Tuning a minibinder against archaeal QueD

The target is an archaeal 6-carboxytetrahydropterin synthase, QueD: MRIGKSIMMSCAHFLRGYKGKCANVHGHTYKIEVMLDGEVKDGFVMDFYDLKEIMEQEIFTPYDHKLLNEIAPFDKINPTAENIASEFARRVKLKTKIDTTVRVYESPTTWAEARAE

The starting design is a 67-residue minibinder: GKNKEKPAVYDFMVDGMTEKDIRREIRKYKKIDVDYNKEDGIYSIRAKEEDLIDVMVKLDNYYKKIQ

Backbone model:
């Protein structure tokens, strides 16, 4: 069974080892979709209030209105949409113990998606 | 070497704000440019790198307030 929740979060980043506009600081309004694939127990995969709190702790509070390049792990890896999706999936999987998929939109039509199993 | 031009851009994805609202909210910042992409529904806001986070905070807080 899959459940999901989304948030909007604005971050700035730059990409190391590139030239042109990608090397400059660039901000996005990201849409972050978190999906959990788990068993239904007592009618729930997880209470949405608990999922909200986990997303707040693991995604929103650490990264909202930040320059991602200054915050681990993006001080070591480039904060691409792919790497952002992978890290957020990893963080949420560790807290929930439930297989997690995260989709990161940089625009209404462009996104990267990663799964932590 | 020192780069005289350090452009920074915020791609602001919102609904229900006009360019006029945006320019009013960030009027205190110098060298602002605002472009709207109708296809994507995104305002691309060019600012000085040193101002970008503050611009993002100010616009996002205003948008949250009018929701």

The binder's first strand pairs with a target strand through backbone hydrogen bonds at Gly27 and Thr29. Its second helix lies against target Ser10, Cys11 and His65, and its third strand meets target Ser107 and Pro108. Every structure and effect described here is computed, not measured. Each design modifies the current lead, the best sequence so far.

Problem: Do P7K and D11E together hurt or help binding?

Solution: Neither, by prediction, so the lead stays. On the binder's first strand, Glu11 keeps the backbone pairing but hydrogen bonds to target His28 instead of His26. Position 7 remains peripheral, and binder Val9 loses its backbone bond to target Val25.

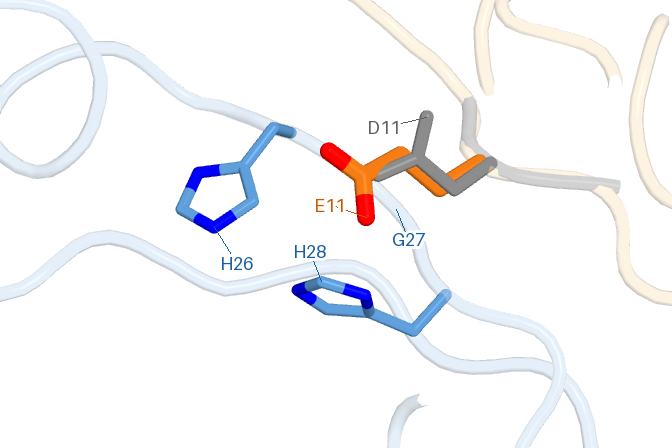
D11E beside target His26, Gly27 and His28, with the old side chain gray, the new one orange and target residues blue. Each close-up shows one of several predicted models, with close polar atoms joined by dashes; some don't hold up in repeat predictions, and the text doesn't count them.

Problem: True or false: L52Y with I53S strengthens binding.

Solution: False; predicted binding gets far weaker. In the lead's second helix, Leu52 grazes target Ala12 and Val25 through Gly27, while Ile53 rests against target His65. The variant cannot be placed reliably, so crowding by tyrosine and lost packing from serine are only possibilities.

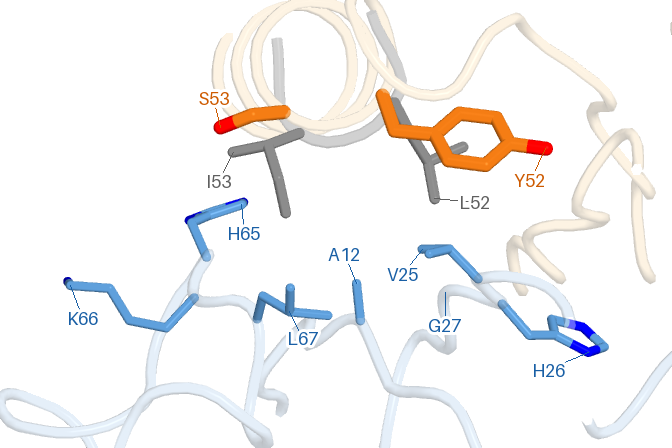
L52Y and I53S laid onto the earlier pose, near target Ala12, His26 and His65.

Problem: Were the binder to carry A8M and F12Y, how would it fare?

Solution: Likely far worse than the current lead. Both enlarge first-strand residues: Ala8 sits against target Val25, and Phe12 skims target Thr29. No dependable complex emerges, and the old contacts do not explain the loss.

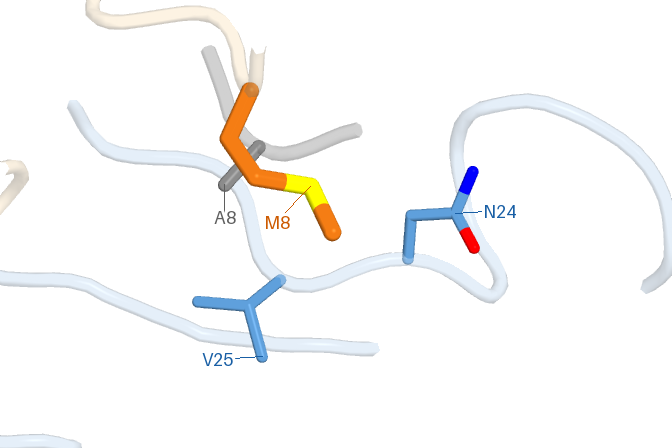
A8M near target Asn24 and Val25.

Problem: A variant with D11Y and M56E binds about as well as the current lead. True or false?

Solution: False; it is predicted to bind far worse, with no clear docking position. Binder Asp11 had bonded to target His26, and Met56 had nestled against target Ser10, Cys11 and His65. Burying a charge in methionine's place could be costly, but neither substitution is tested alone.

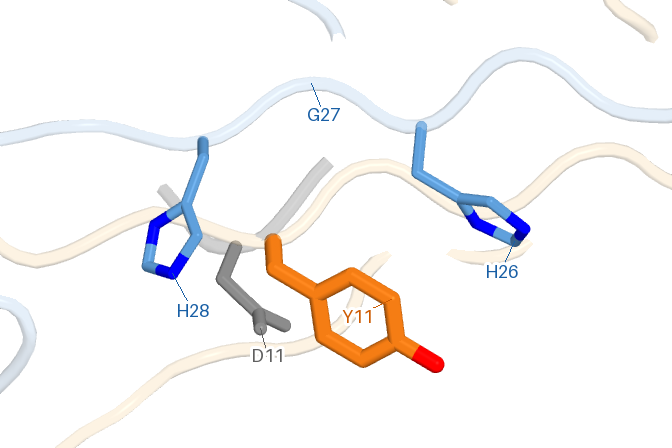
D11Y with target His26, Gly27 and His28.

Problem: Would P7K with I42L compromise the binder's hold?

Solution: Unlikely; the hold is predicted to tighten, and this becomes the current lead. On the third strand, Leu42 keeps isoleucine's contact with target Ser107 but releases Pro108. Lys7 has no lasting target contact, and the binder loses Val9's backbone bond to target Val25 and Met56's contact with target His65. These losses leave the gain unexplained.

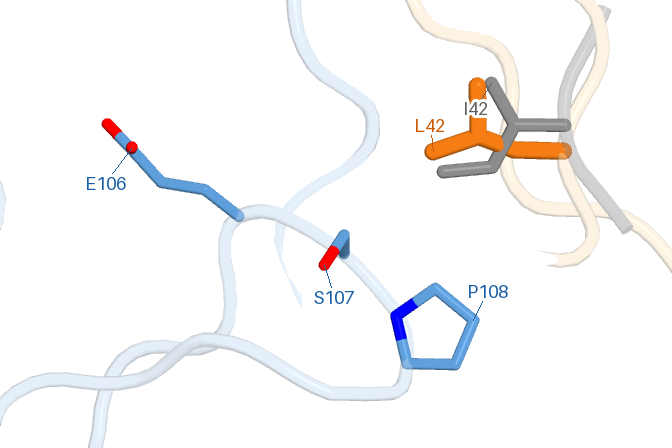
I42L beside target Glu106, Ser107 and Pro108.

Problem: Do Y10I and V57Q hurt or help?

Solution: They hurt predicted binding badly. Binder Tyr10 lies across target Ser10, Gly27 and His28 and hydrogen bonds to Ser10 and Thr29, whereas isoleucine only brushes Gly27. Binder Gln57 still meets target His65 as valine did, making the missing ring the likelier cause.

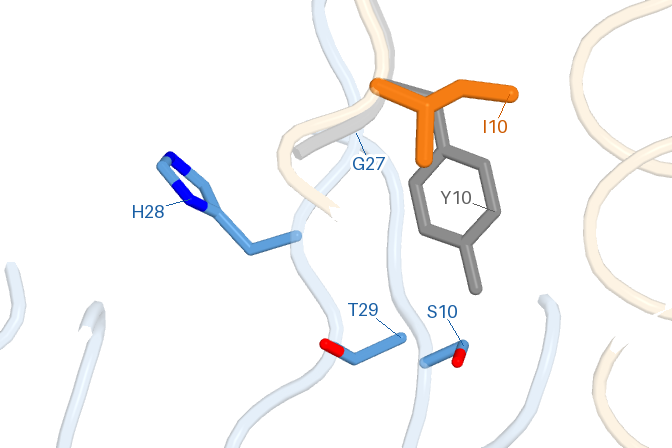
Y10I with target Ser10, Gly27, His28 and Thr29.

Problem: True or false: D11S with L52T strengthens binding.

Solution: False; computed binding is far weaker, and the binder's placement is uncertain. Serine may be too short to reproduce Asp11's bond to target His26, while threonine puts a smaller, more polar group near target Ala12 and Val25. Either could contribute.

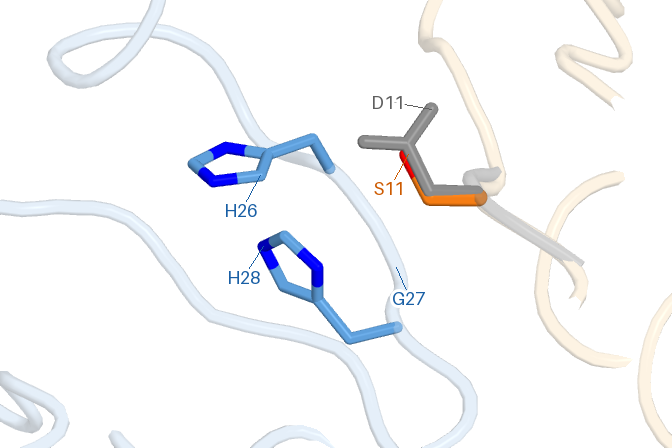
D11S near target His26, Gly27 and His28.

Problem: With A8S and Y10I, how would the binder fare against the current lead?

Solution: Likely far worse. Binder Ser8 exchanges alanine's packing against target Val25 for a hydrogen bond to its backbone, and Ile10 again gives up nearly all of tyrosine's contacts. Two poor designs now share Y10I, suggesting that a branched side chain cannot replace the flat ring.

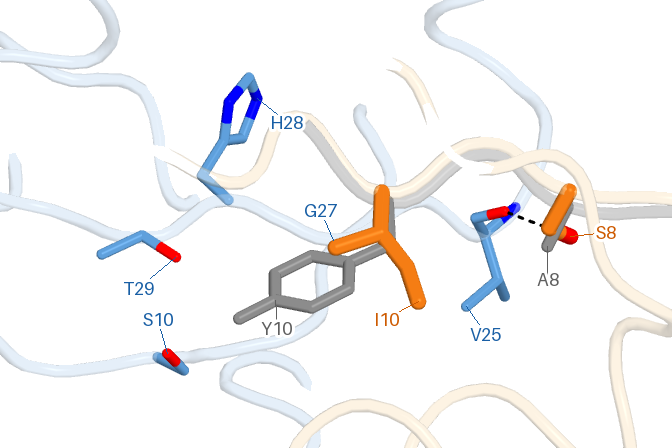
Y10I and A8S with target Ser10, Val25, Gly27 and His28.

Problem: The D11E variant and the current lead bind about equally. True or false?

Solution: True, as modelled, and the lead is unchanged. Binder Glu11 again swaps target His26 for His28 while preserving the backbone pairing. The longer acid appears to trade one hydrogen bond for another of similar worth.

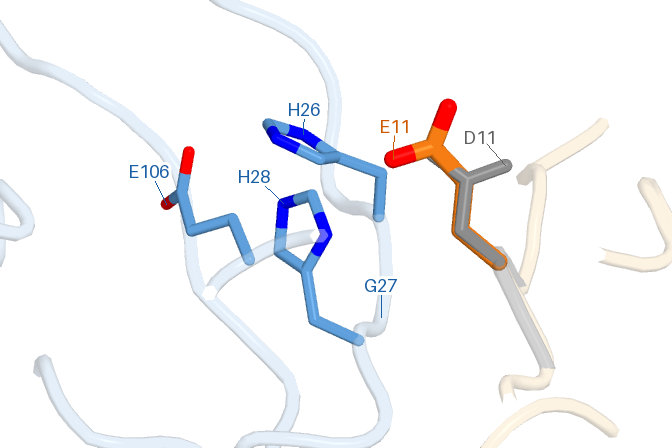
D11E among target His26, Gly27, His28 and Glu106.

Problem: Would Y10F with K64E compromise the hold?

Solution: Unlikely; a tighter hold is predicted, and both substitutions join the lead. Binder Phe10 loses tyrosine's hydrogen bonds but still covers target Ser10, Gly27 and His28, so the hydroxyl seems dispensable. On the second helix, Lys64 had grazed target Phe60, while Glu64 makes no persistent contact. Which change brings the gain is unresolved.

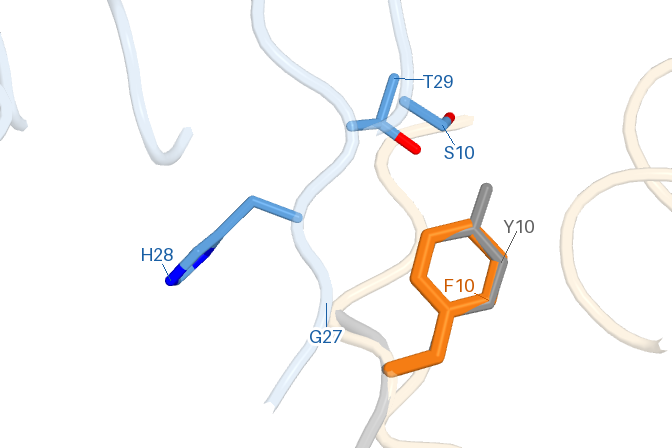
Y10F beside target Ser10, Gly27, His28 and Thr29.

Problem: Do K6Y and D60T hurt or help?

Solution: They hurt, with a large predicted loss. Binder Asp60 hydrogen bonds to target Ser10 and His65; threonine touches both but bonds only to Ser10. In a binder loop, Tyr6 loses lysine's faint contact with target Asn24. The missing His65 bond is a plausible cause, though it is not isolated.

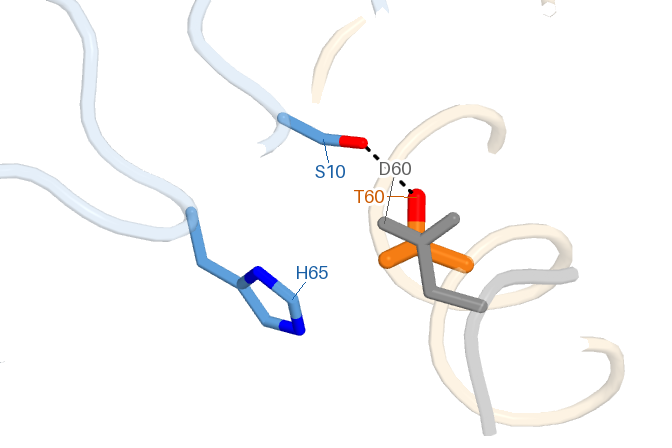
D60T with target Ser10 and His65.

Problem: True or false: F12E with M13W strengthens binding.

Solution: False; predicted binding falls sharply, leaving no trustworthy arrangement. Binder Met13, just past the first strand, fits against target Thr29, Ser107 and Pro108, where rigid tryptophan may be too bulky. Binder Phe12 hardly reaches the target, so a charge there might instead disturb the binder's own fold.

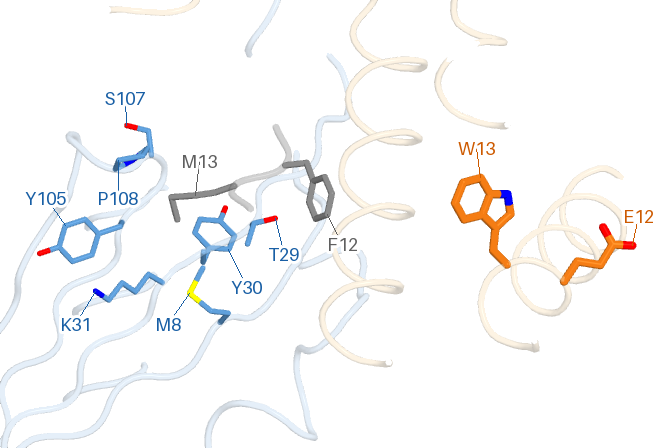
M13W and F12E laid onto the earlier pose, near target Thr29, Lys31, Ser107 and Pro108.

Problem: Were the binder to carry A8K and L42A, how would it fare?

Solution: Likely far worse than the current lead. Alanine probably cannot reach target Ser107 as Leu42 does, and lysine adds length and charge beside hydrophobic target Val25. Without a reliable structure, both explanations remain guesses.

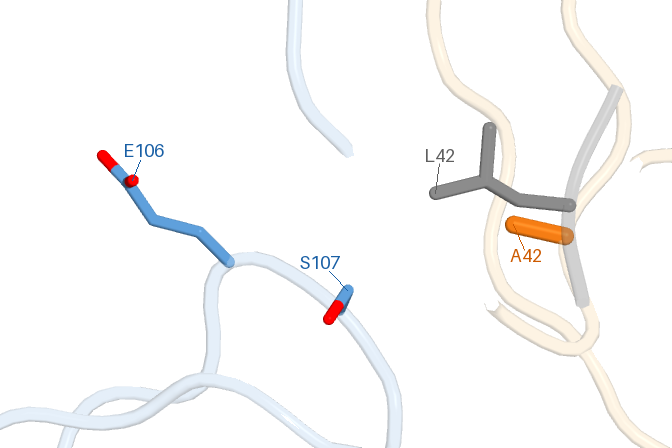
L42A near target Glu106 and Ser107.

Problem: A variant with F10L and E49L binds about as well as the current lead. True or false?

Solution: False; it is expected to bind far worse. Binder Leu10 keeps target Gly27 and His28 but loses Ser10, while Leu49 touches target Val25 as glutamate did. Binder Asp60 also ends up near the like-charged target Asp64. Reduced coverage and repulsion may both matter.

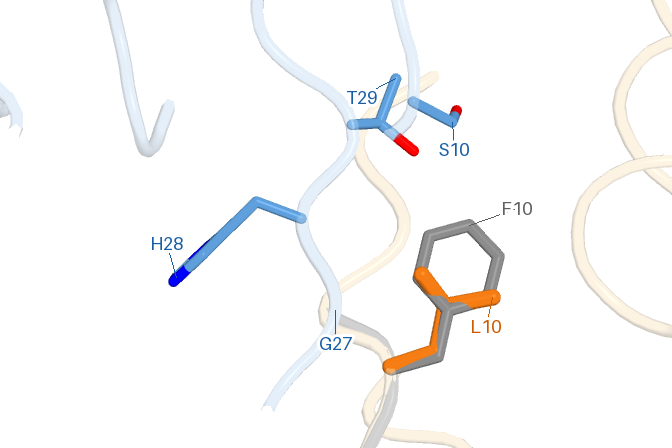
F10L with target Ser10, Gly27, His28 and Thr29.

Problem: Would D11F compromise the hold?

Solution: Unlikely; the modelled hold tightens, giving a new lead. By this stage binder Asp11 offers only backbone bonds to target Gly27 and Thr29. Phenylalanine keeps those and lays its ring against target His26 and His28, which probably explains the gain, since histidine rings make good partners for aromatics. Binder Ile53 and Met56 also pick up contacts with target His65 and Ala12, respectively.

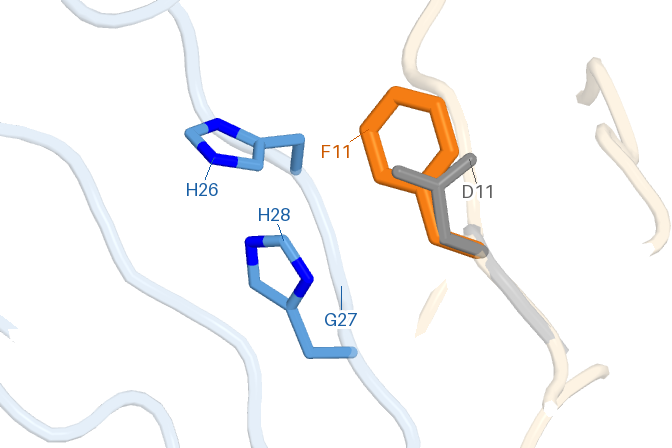
D11F beside target His26, Gly27 and His28.

Problem: Do A8M and L42D hurt or help?

Solution: They hurt predicted binding greatly. Binder Met8 engages target Val25 more fully than alanine, and Asp42 meets target Pro108 where leucine met Ser107. Meanwhile the second helix loses its packing against target Val25 and Ala12, suggesting that added bulk or charge shifts the binder.

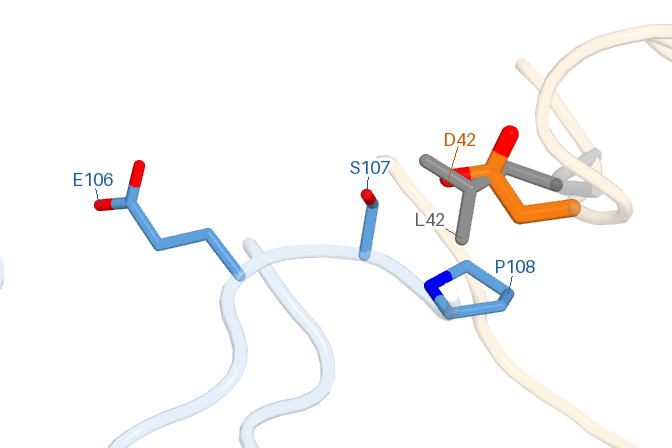
L42D near target Glu106, Ser107 and Pro108.

Problem: True or false: F10V strengthens binding.

Solution: False; computed binding is far weaker. Binder Phe10 spans target Ser10, Gly27, His28 and Thr29, but valine scarcely reaches Gly27. Binder Met13 also loses its backbone bond to target Thr29, and Asp60 nears target Asp64. This lone substitution is the clearest evidence for a ring at position 10.

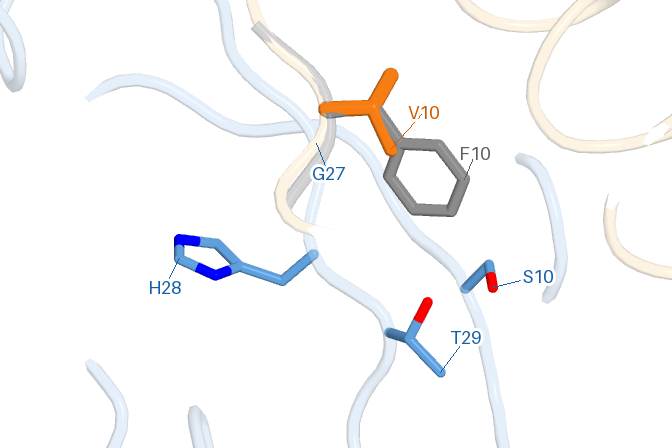
F10V with target Ser10, Gly27, His28 and Thr29.

Problem: With L52R and I53L, how would the binder fare?

Solution: Likely far worse than the current lead, and no convincing complex forms. Binder Leu52 had rested against target His26, and Ile53 against target His65. A long, charged arginine seems the more disruptive change, but the effects cannot be separated.

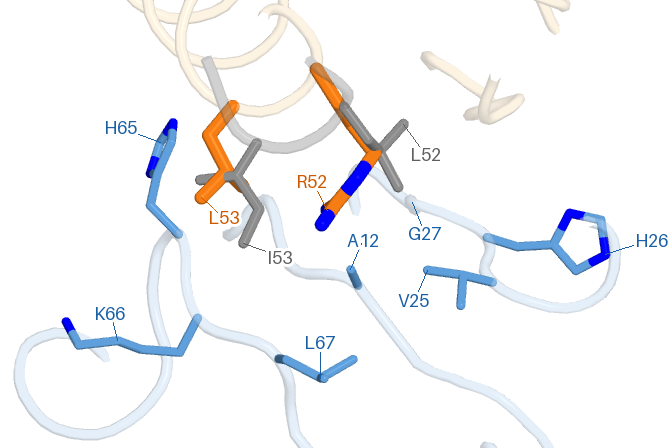
L52R and I53L laid onto the earlier pose, near target Ala12, His26 and His65.

The best design carries P7K, Y10F, D11F, I42L and K64E, has a confidently modelled interface, and is predicted to bind far better than the start: GKNKEKKAVFFFMVDGMTEKDIRREIRKYKKIDVDYNKEDGLYSIRAKEEDLIDVMVKLDNYYEKIQ

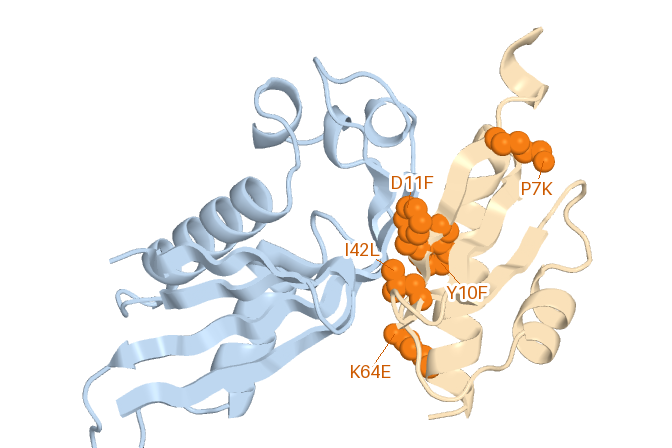
The final complex, with the target pale blue, the binder pale orange and side chains that differ from the start as orange spheres.

The predictions favor a binder strand that pairs with target Gly27 and Thr29 and carries aromatic rings at positions 10 and 11. Phenylalanine serves at both, and every design with an aliphatic residue at 10 fares far worse. At 11, phenylalanine beats aspartate while glutamate only matches it; tyrosine and serine appear only in poorly performing pairs.

Around that strand, the favored binder keeps Met13 and Leu42 against target Ser107, hydrophobic Leu52, Ile53, Met56 and Val57 along the helix face, and Asp60 bonded to target Ser10 and His65. Evidence here comes from paired substitutions and is less certain. It argues against charged or polar replacements on that hydrophobic face, extra bulk at binder positions 8 and 13, and a small or acidic residue at 42.